Interviewer: Which residue stands out at this site on methylmalonyl-CoA mutase?

Designer: A loop aspartate, which the starting antibody Fv meets with both arginine and tyrosine. All structures and binding changes here are computed predictions, unconfirmed by measurement.

Interviewer: The target sequence is: MASGRHVRIMIAKLGLDGHDRGAKVLASLLRAEGYEVIYLGLYNTPEMLIQSAIQEDVDMVGISFHSGEHLTLTPLVMQELHKQEADDLPVIIGGIIPPEDEEKLLEMGVSRVFRGSLAREVIEYLDDYFSTKGP

The starting Fv, numbered sequentially along each chain, is: VH: QVQLVQSGAEVKKPGASVKVSCKASGYFSRDYYINWMRQAPGQGLEWMGWISPNNGATTYADKFQGRVTFTLDTSISTAYMELSRLRSDDTAVYYCARSRHFFLIFKYWGQGTLVTVSS VL: DVVMTQSPLSLPVTLGQPASISCRSSQSLLRYGTLNFLHWYLQKPGQSPQLLIYLASNRESGVPDRFSGSGSGTDFTLKISRVEAEDVGVYYCMQGVNGTGTFGQGTKLEIK

The two are predicted to dock like this:
Amino acid sequence: MASGRHVRIMIAKLGLDGHDRGAKVLASLLRAEGYEVIYLGLYNTPEMLIQSAIQEDVDMVGISFHSGEHLTLTPLVMQELHKQEADDLPVIIGGIIPPEDEEKLLEMGVSRVFRGSLAREVIEYLDDYFSTKGP
Amino acid sequence: QVQLVQSGAEVKKPGASVKVSCKASGYFSRDYYINWMRQAPGQGLEWMGWISPNNGATTYADKFQGRVTFTLDTSISTAYMELSRLRSDDTAVYYCARSRHFFLIFKYWGQGTLVTVSS
Amino acid sequence: DVVMTQSPLSLPVTLGQPASISCRSSQSLLRYGTLNFLHWYLQKPGQSPQLLIYLASNRESGVPDRFSGSGSGTDFTLKISRVEAEDVGVYYCMQGVNGTGTFGQGTKLEIK
Repeated sequence: MASGRHVRIMIAKLGLDGHDRGAKVLASLLRAEGYEVIYLGLYNTPEMLIQSAIQEDVDMVGISFHSGEHLTLTPLVMQELHKQEADDLPVIIGGIIPPEDEEKLLEMGVSRVFRGSLAREVIEYLDDYFSTKGP
Repeated sequence: QVQLVQSGAEVKKPGASVKVSCKASGYFSRDYYINWMRQAPGQGLEWMGWISPNNGATTYADKFQGRVTFTLDTSISTAYMELSRLRSDDTAVYYCARSRHFFLIFKYWGQGTLVTVSS
Repeated sequence: DVVMTQSPLSLPVTLGQPASISCRSSQSLLRYGTLNFLHWYLQKPGQSPQLLIYLASNRESGVPDRFSGSGSGTDFTLKISRVEAEDVGVYYCMQGVNGTGTFGQGTKLEIK
């Protein structure tokens, strides 16, 4: 059991996507569940996102997409993970994701896709993910 | 540091099966794909396919479809490759490697397992 | 069913001289507008392959800067600006589009 260790989650939006209400609400709900959440905000590049995640020593990165950039930006995020030697860092994706794109994102190395999911579903996933995995 | 440690060399007769193991030492994430490659003596590398530790999904290269099976035991961080109906031209060194991404970038490789198929 | 063709297959080189290896694919490896799914490996004698270049032009950490990769689409090149004794081995290109892999035939680099 990983009791006593705070799991740190980074939540961000990339590119020109300005829709941040859902990501902020999720961040608040995760904090209420005991997760340490760093909300990186809007308009990040993949490089900025991964640099920040490494600097903050996060345990997972969550990216919220609402403007259709997920297939263009996600491969670049995964490239940055390798380039910055952070391939161990899990990435989850949420927001407005067409059903046909979920499998594509998973094939890119995304750990889980949440298509319009309730915060409870994300919390349950995180609880399972971190209760059975080190570190 | 991530290391992949494979099982030892095997000698098999034609028609038999072989099962090669690949154990991640240190730590292991279920987010990695375990890929299998082989290399016949004096020949180039061949990609055989991968297995996902997250959900057990597999992809097999067409050449090996129907003869190869990939499995996992996540409790001991070990992947397995089983090749059936062995022929002499299956004599090769078999490698595991991991990839996180769909890009199939293999930074970490096992040490290789020699499988010799002879009568 | 992407076919990868390397040239040359045998490459004797004088120490200190440049070397160049070509890799051609039967289909474009460019995806997502900017990423070429082509990687280069070196297999030194008696060793497992080691990654040199990923996504056509990115040098893996710890690889000397005399190694460089270039190209896009279907035509790719690995260059060694100054060959050293430790560079002896077999070089492979590999494509990774669509979650499947294909290696080139290999190029054996030897010091003459």

The parent is always the best design so far. VL L35 rests against target P75. Does L35F compromise binding relative to the parent?

Designer: Yes, predicted binding is weaker, so leucine stays. The variant has no reliable pose, and crowding by the larger ring is only a guess.

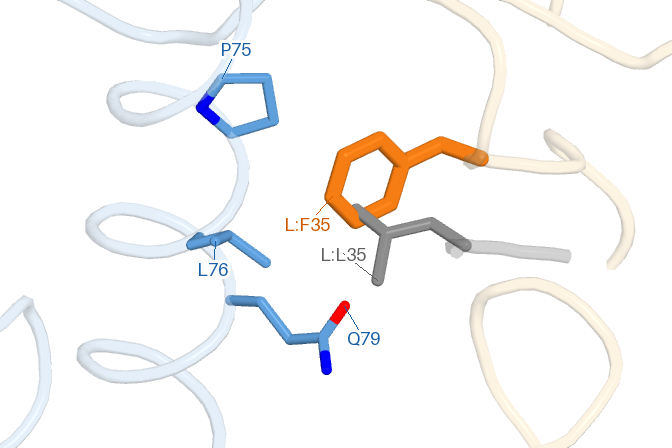
VL L35F near target P75, L76 and Q79, with the old side chain gray, the new one orange and target residues blue. Each close-up shows one of several predicted models, with close polar atoms joined by dashes; the text follows the consensus of the predictions, so the two can differ.

Interviewer: VH R30 forms a salt bridge with target D128 and touches Y129. Should R30W be considered a gain-of-binding variant?

Designer: No, it is predicted to lose binding heavily. Its placement is uncertain, but tryptophan cannot form that salt bridge, and its bulk may fit poorly.

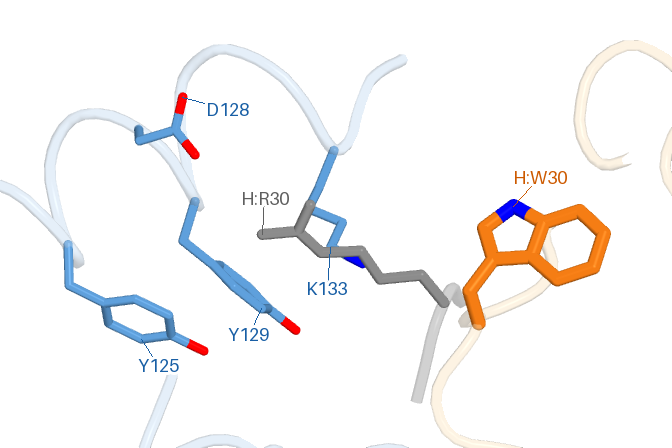
VH R30W near target Y125, D128, Y129 and K133.

Interviewer: VL Y54, in the framework, lies against target H82 and K83. True or false: Y54P changes binding very little.

Designer: False; modelled binding deteriorates sharply, and no dependable pose emerges. Proline removes the aromatic surface and may also distort the framework.

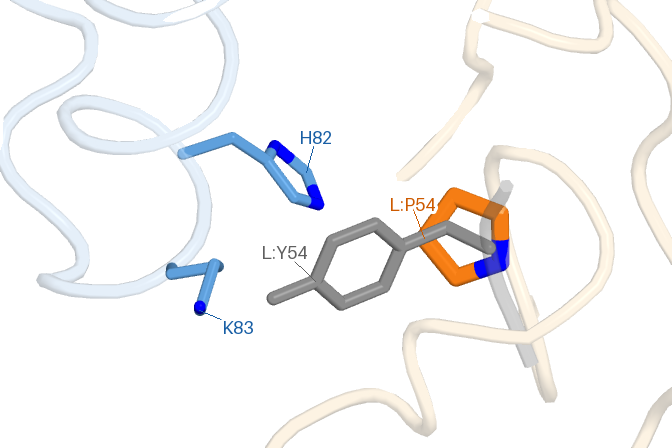
VL Y54P beside target H82 and K83.

Interviewer: VH F103, in CDR-H3, contacts target M78. Should I prioritize F103L when choosing binders to make?

Designer: No, expected binding falls steeply. The variant cannot be placed with confidence, but leucine is also hydrophobic, so the ring's size or shape probably matters.

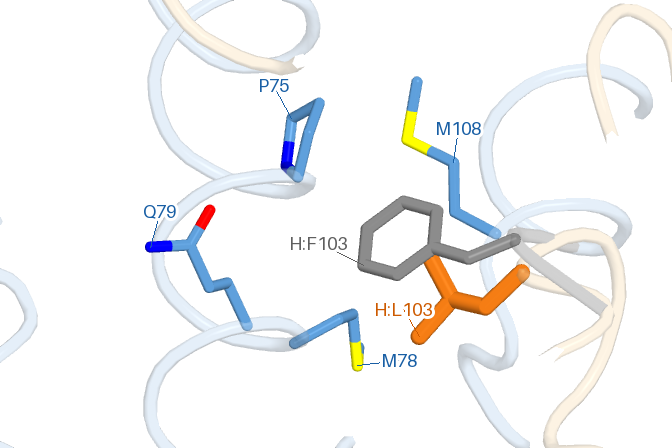
VH F103L laid onto the parent's pose, with target P75, M78, Q79 and M108.

Interviewer: VH D31, in CDR-H1, hydrogen-bonds to target S111 and Y129. Summarise the consequence of D31Q.

Designer: Essentially unaltered predicted binding, so the parent stays. Glutamine keeps those bonds and reaches target P90. However, VH R30 loses its salt bridge, and VH Y32 its bonds to the target backbone at D87 and D88. Gains and losses may cancel.

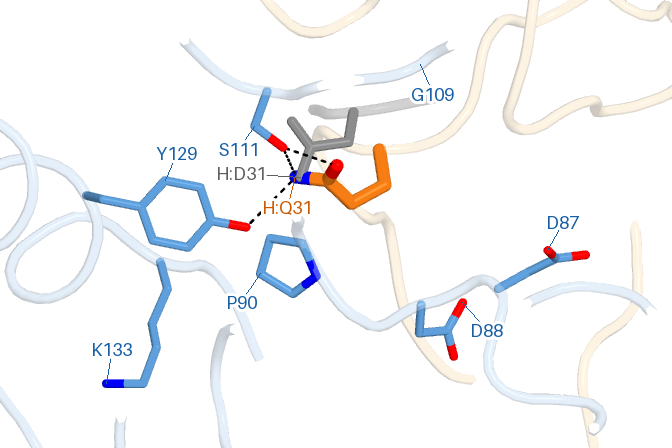
VH D31Q with target D88, P90, S111 and Y129.

Interviewer: VL Y32, in CDR-L1, sits against target P75 and M108. Does Y32N compromise binding?

Designer: Yes, severely, according to the prediction. There is no trustworthy pose, but small, polar asparagine is probably a poor cover for these nonpolar side chains.

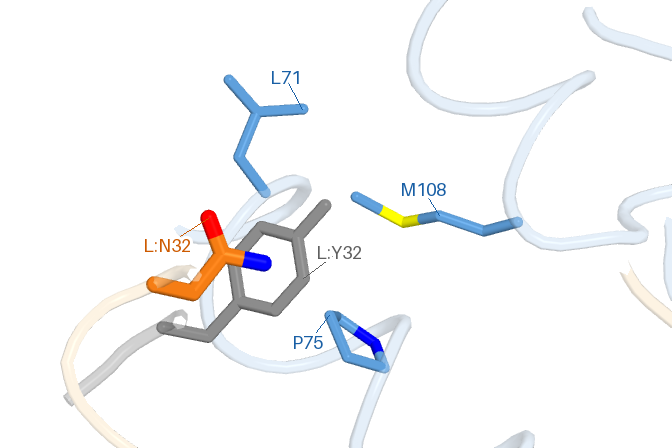
VL Y32N near target L71, P75 and M108.

Interviewer: Back to VH D31 and its bonds to target S111 and Y129. Is D31E a gain-of-binding variant?

Designer: Yes, it gains predicted binding and becomes the parent. Glutamate keeps those bonds and touches target D88 and P90, although VH Y32 loses some hydrogen bonding and VH H101 leaves target M78. Glutamine has similar reach and brings no gain, so length and negative charge may be needed together.

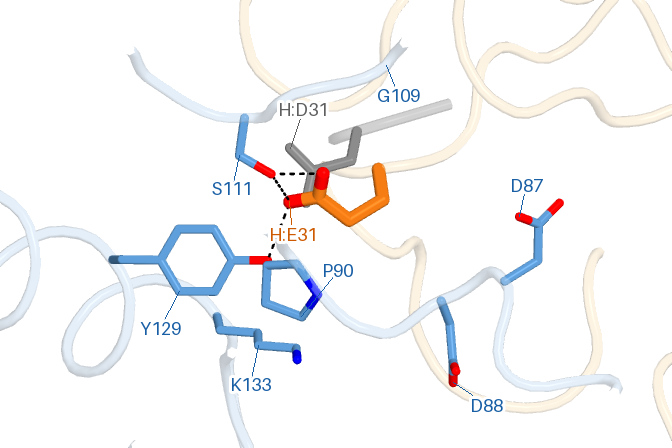
VH D31E with target D88, P90, S111 and Y129.

Interviewer: VH Y32 now touches target D87 and D88, bonding to the latter's backbone. True or false: Y32H changes binding very little.

Designer: False; computed binding improves, and the mutation is carried forward. Histidine keeps the packing and hydrogen-bonds to the target's D87 backbone and D88 side chain. The smaller ring may place its polar atoms better against this acidic loop. Elsewhere, VH H101 meets target G109 and VH F102 meets target L106, while VH I105 leaves target H82.

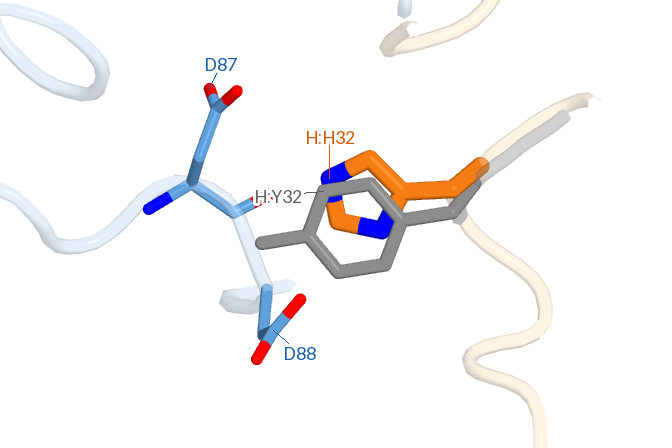
VH Y32H beside target D87 and D88.

Interviewer: In this parent, VL L35 touches target P75 and Q79. Should I prioritize L35F here?

Designer: No particular reason; predicted binding is about the same, and leucine stays. The ring adds target L76, while CDR-H3 contacts shift: VH F102 gains a backbone hydrogen bond with target E107, but VH F103 loses target M78. These trades may offset each other.

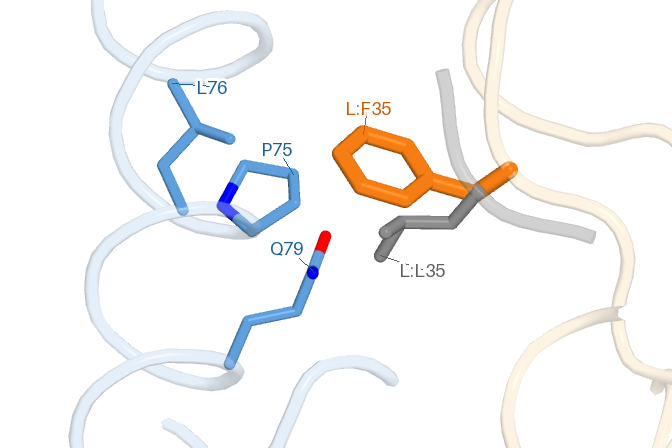
VL L35F with target P75, L76 and Q79.

Interviewer: VL Y54 now contacts only target H82. Summarise the consequence of Y54L.

Designer: Reduced binding in the model, so tyrosine stays. Leucine still touches H82, so the contacts alone don't explain it. Together with the proline result, it suggests a preference for a broad aromatic face.

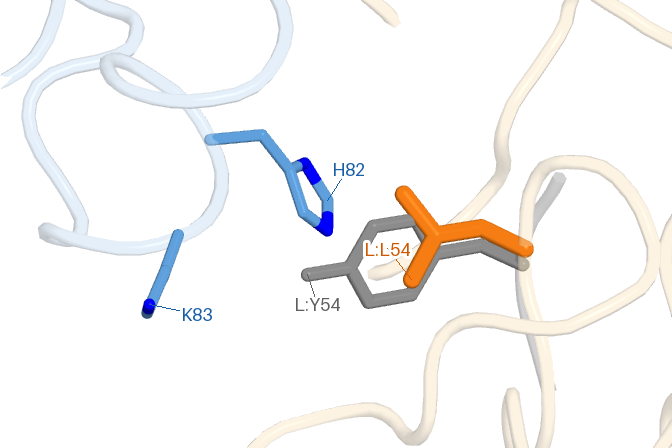
VL Y54L beside target H82 and K83.

Interviewer: VH H101, in CDR-H3, rests on target G109. Does H101P compromise binding?

Designer: No, it's a large predicted improvement and gives the new parent. Proline still touches G109, but its neighbours rearrange. VH R100 gains target L81, VH F102 exchanges target L106 and E107 for P75 and M78, and VH F103 loses target M108. Proline restricts the backbone, which may hold the loop in a shape suited to this hydrophobic patch.

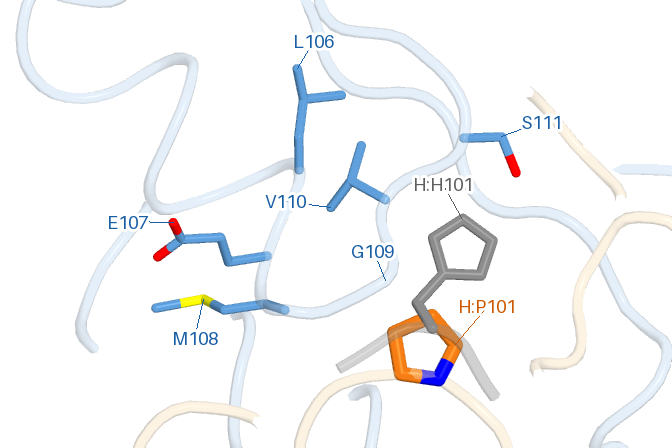
VH H101P beside the target stretch from L106 to S111.

Interviewer: With that proline present, VL L35 contacts target P75 and L76. Does L35F count as a gain of binding?

Designer: No, it is predicted to be neutral and isn't kept. It adds target Q79, but more contact need not mean better binding. Its cost in the starting design suggests that tolerance depends on the surrounding interface.

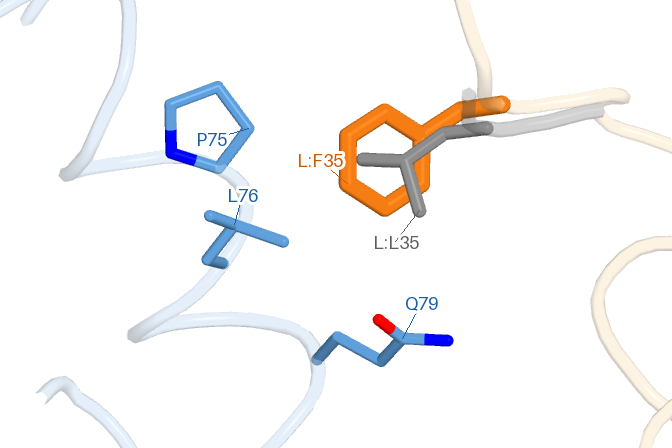
VL L35F alongside target P75, L76 and Q79.

Interviewer: VH R100 touches target L81 and D87 and hydrogen-bonds to the backbone of D87, L89 and G109. True or false: R100K changes binding very little.

Designer: False; predicted binding deteriorates greatly. Lysine retains only the D87 packing, and VH P101 loses target G109. New contacts from VH S29 and E31 to target D88 apparently cannot compensate. Charge alone seems insufficient: arginine's branched guanidinium can span separate backbone carbonyls in a way lysine's amine struggles to copy.

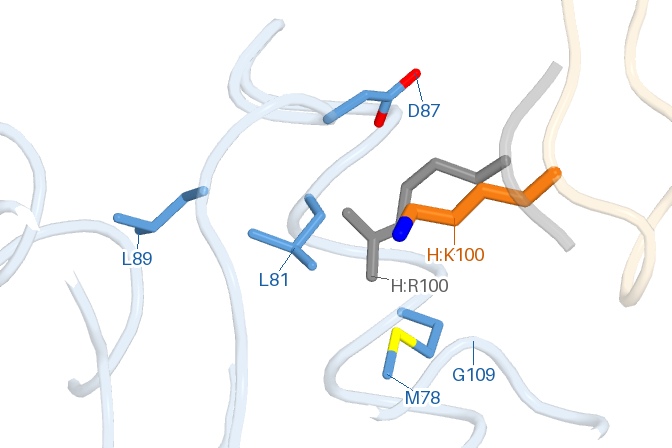
VH R100K with target M78, L81, D87, L89 and G109.

Interviewer: VH F102 nestles against target P75, M78 and M108. Should I prioritize F102Y?

Designer: No, deprioritize it; expected binding falls sharply. Tyrosine keeps target M108 and touches E107, but leaves P75 and M78, while VH R100 picks up that M78 contact. The hydroxyl is probably costly to bury in this nonpolar patch and displaces the ring.

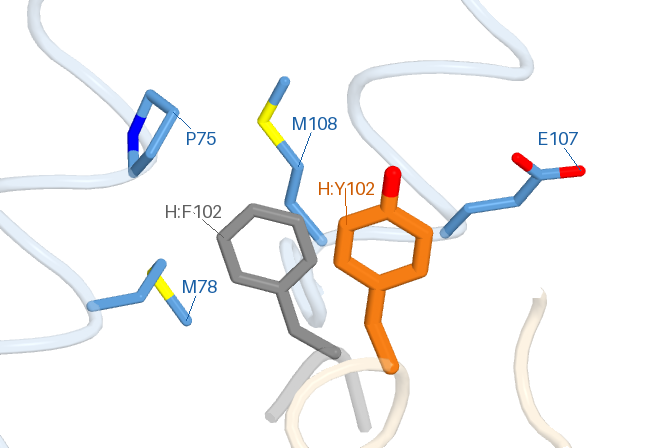
VH F102Y with target P75, M78, E107 and M108.

Interviewer: Which design is best overall?

Designer: The one carrying VH D31E, Y32H and H101P, with VL unchanged. Its predicted binding is far better than the start's, and its interface is modelled with confidence.

Its sequence is: VH: QVQLVQSGAEVKKPGASVKVSCKASGYFSREHYINWMRQAPGQGLEWMGWISPNNGATTYADKFQGRVTFTLDTSISTAYMELSRLRSDDTAVYYCARSRPFFLIFKYWGQGTLVTVSS VL: DVVMTQSPLSLPVTLGQPASISCRSSQSLLRYGTLNFLHWYLQKPGQSPQLLIYLASNRESGVPDRFSGSGSGTDFTLKISRVEAEDVGVYYCMQGVNGTGTFGQGTKLEIK

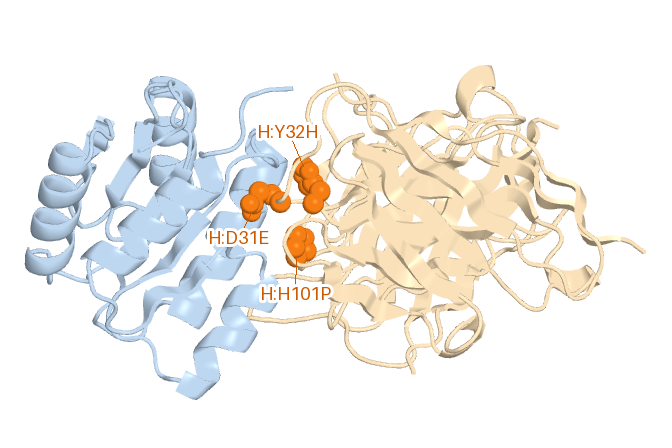
The whole final complex, with the target pale blue, the binder pale orange and side chains that differ from the start as orange spheres.

Interviewer: What does this target want from a binder?

Designer: Around the target's loops, the predictions favor well-placed polar groups: VH R100 for the backbone of D87, L89 and G109, VH H32 for D87 and D88, and VH E31 for S111 and nearby helical Y129. VH R98 and K107 form salt bridges with target D88 and E85 respectively, though no trial tests them.

On the helices, they favor aromatic rings: VH F102, VH F103 and VL Y32 over target P75, M78 and M108, and VL Y54 against target H82. Proline is favored at VH 101, probably for loop shape, and leucine suffices at VL 35.

They argue against tryptophan at VH 30, lysine at VH 100, a hydroxyl on VH F102, and giving up the rings at VH 103, VL 32 or VL 54.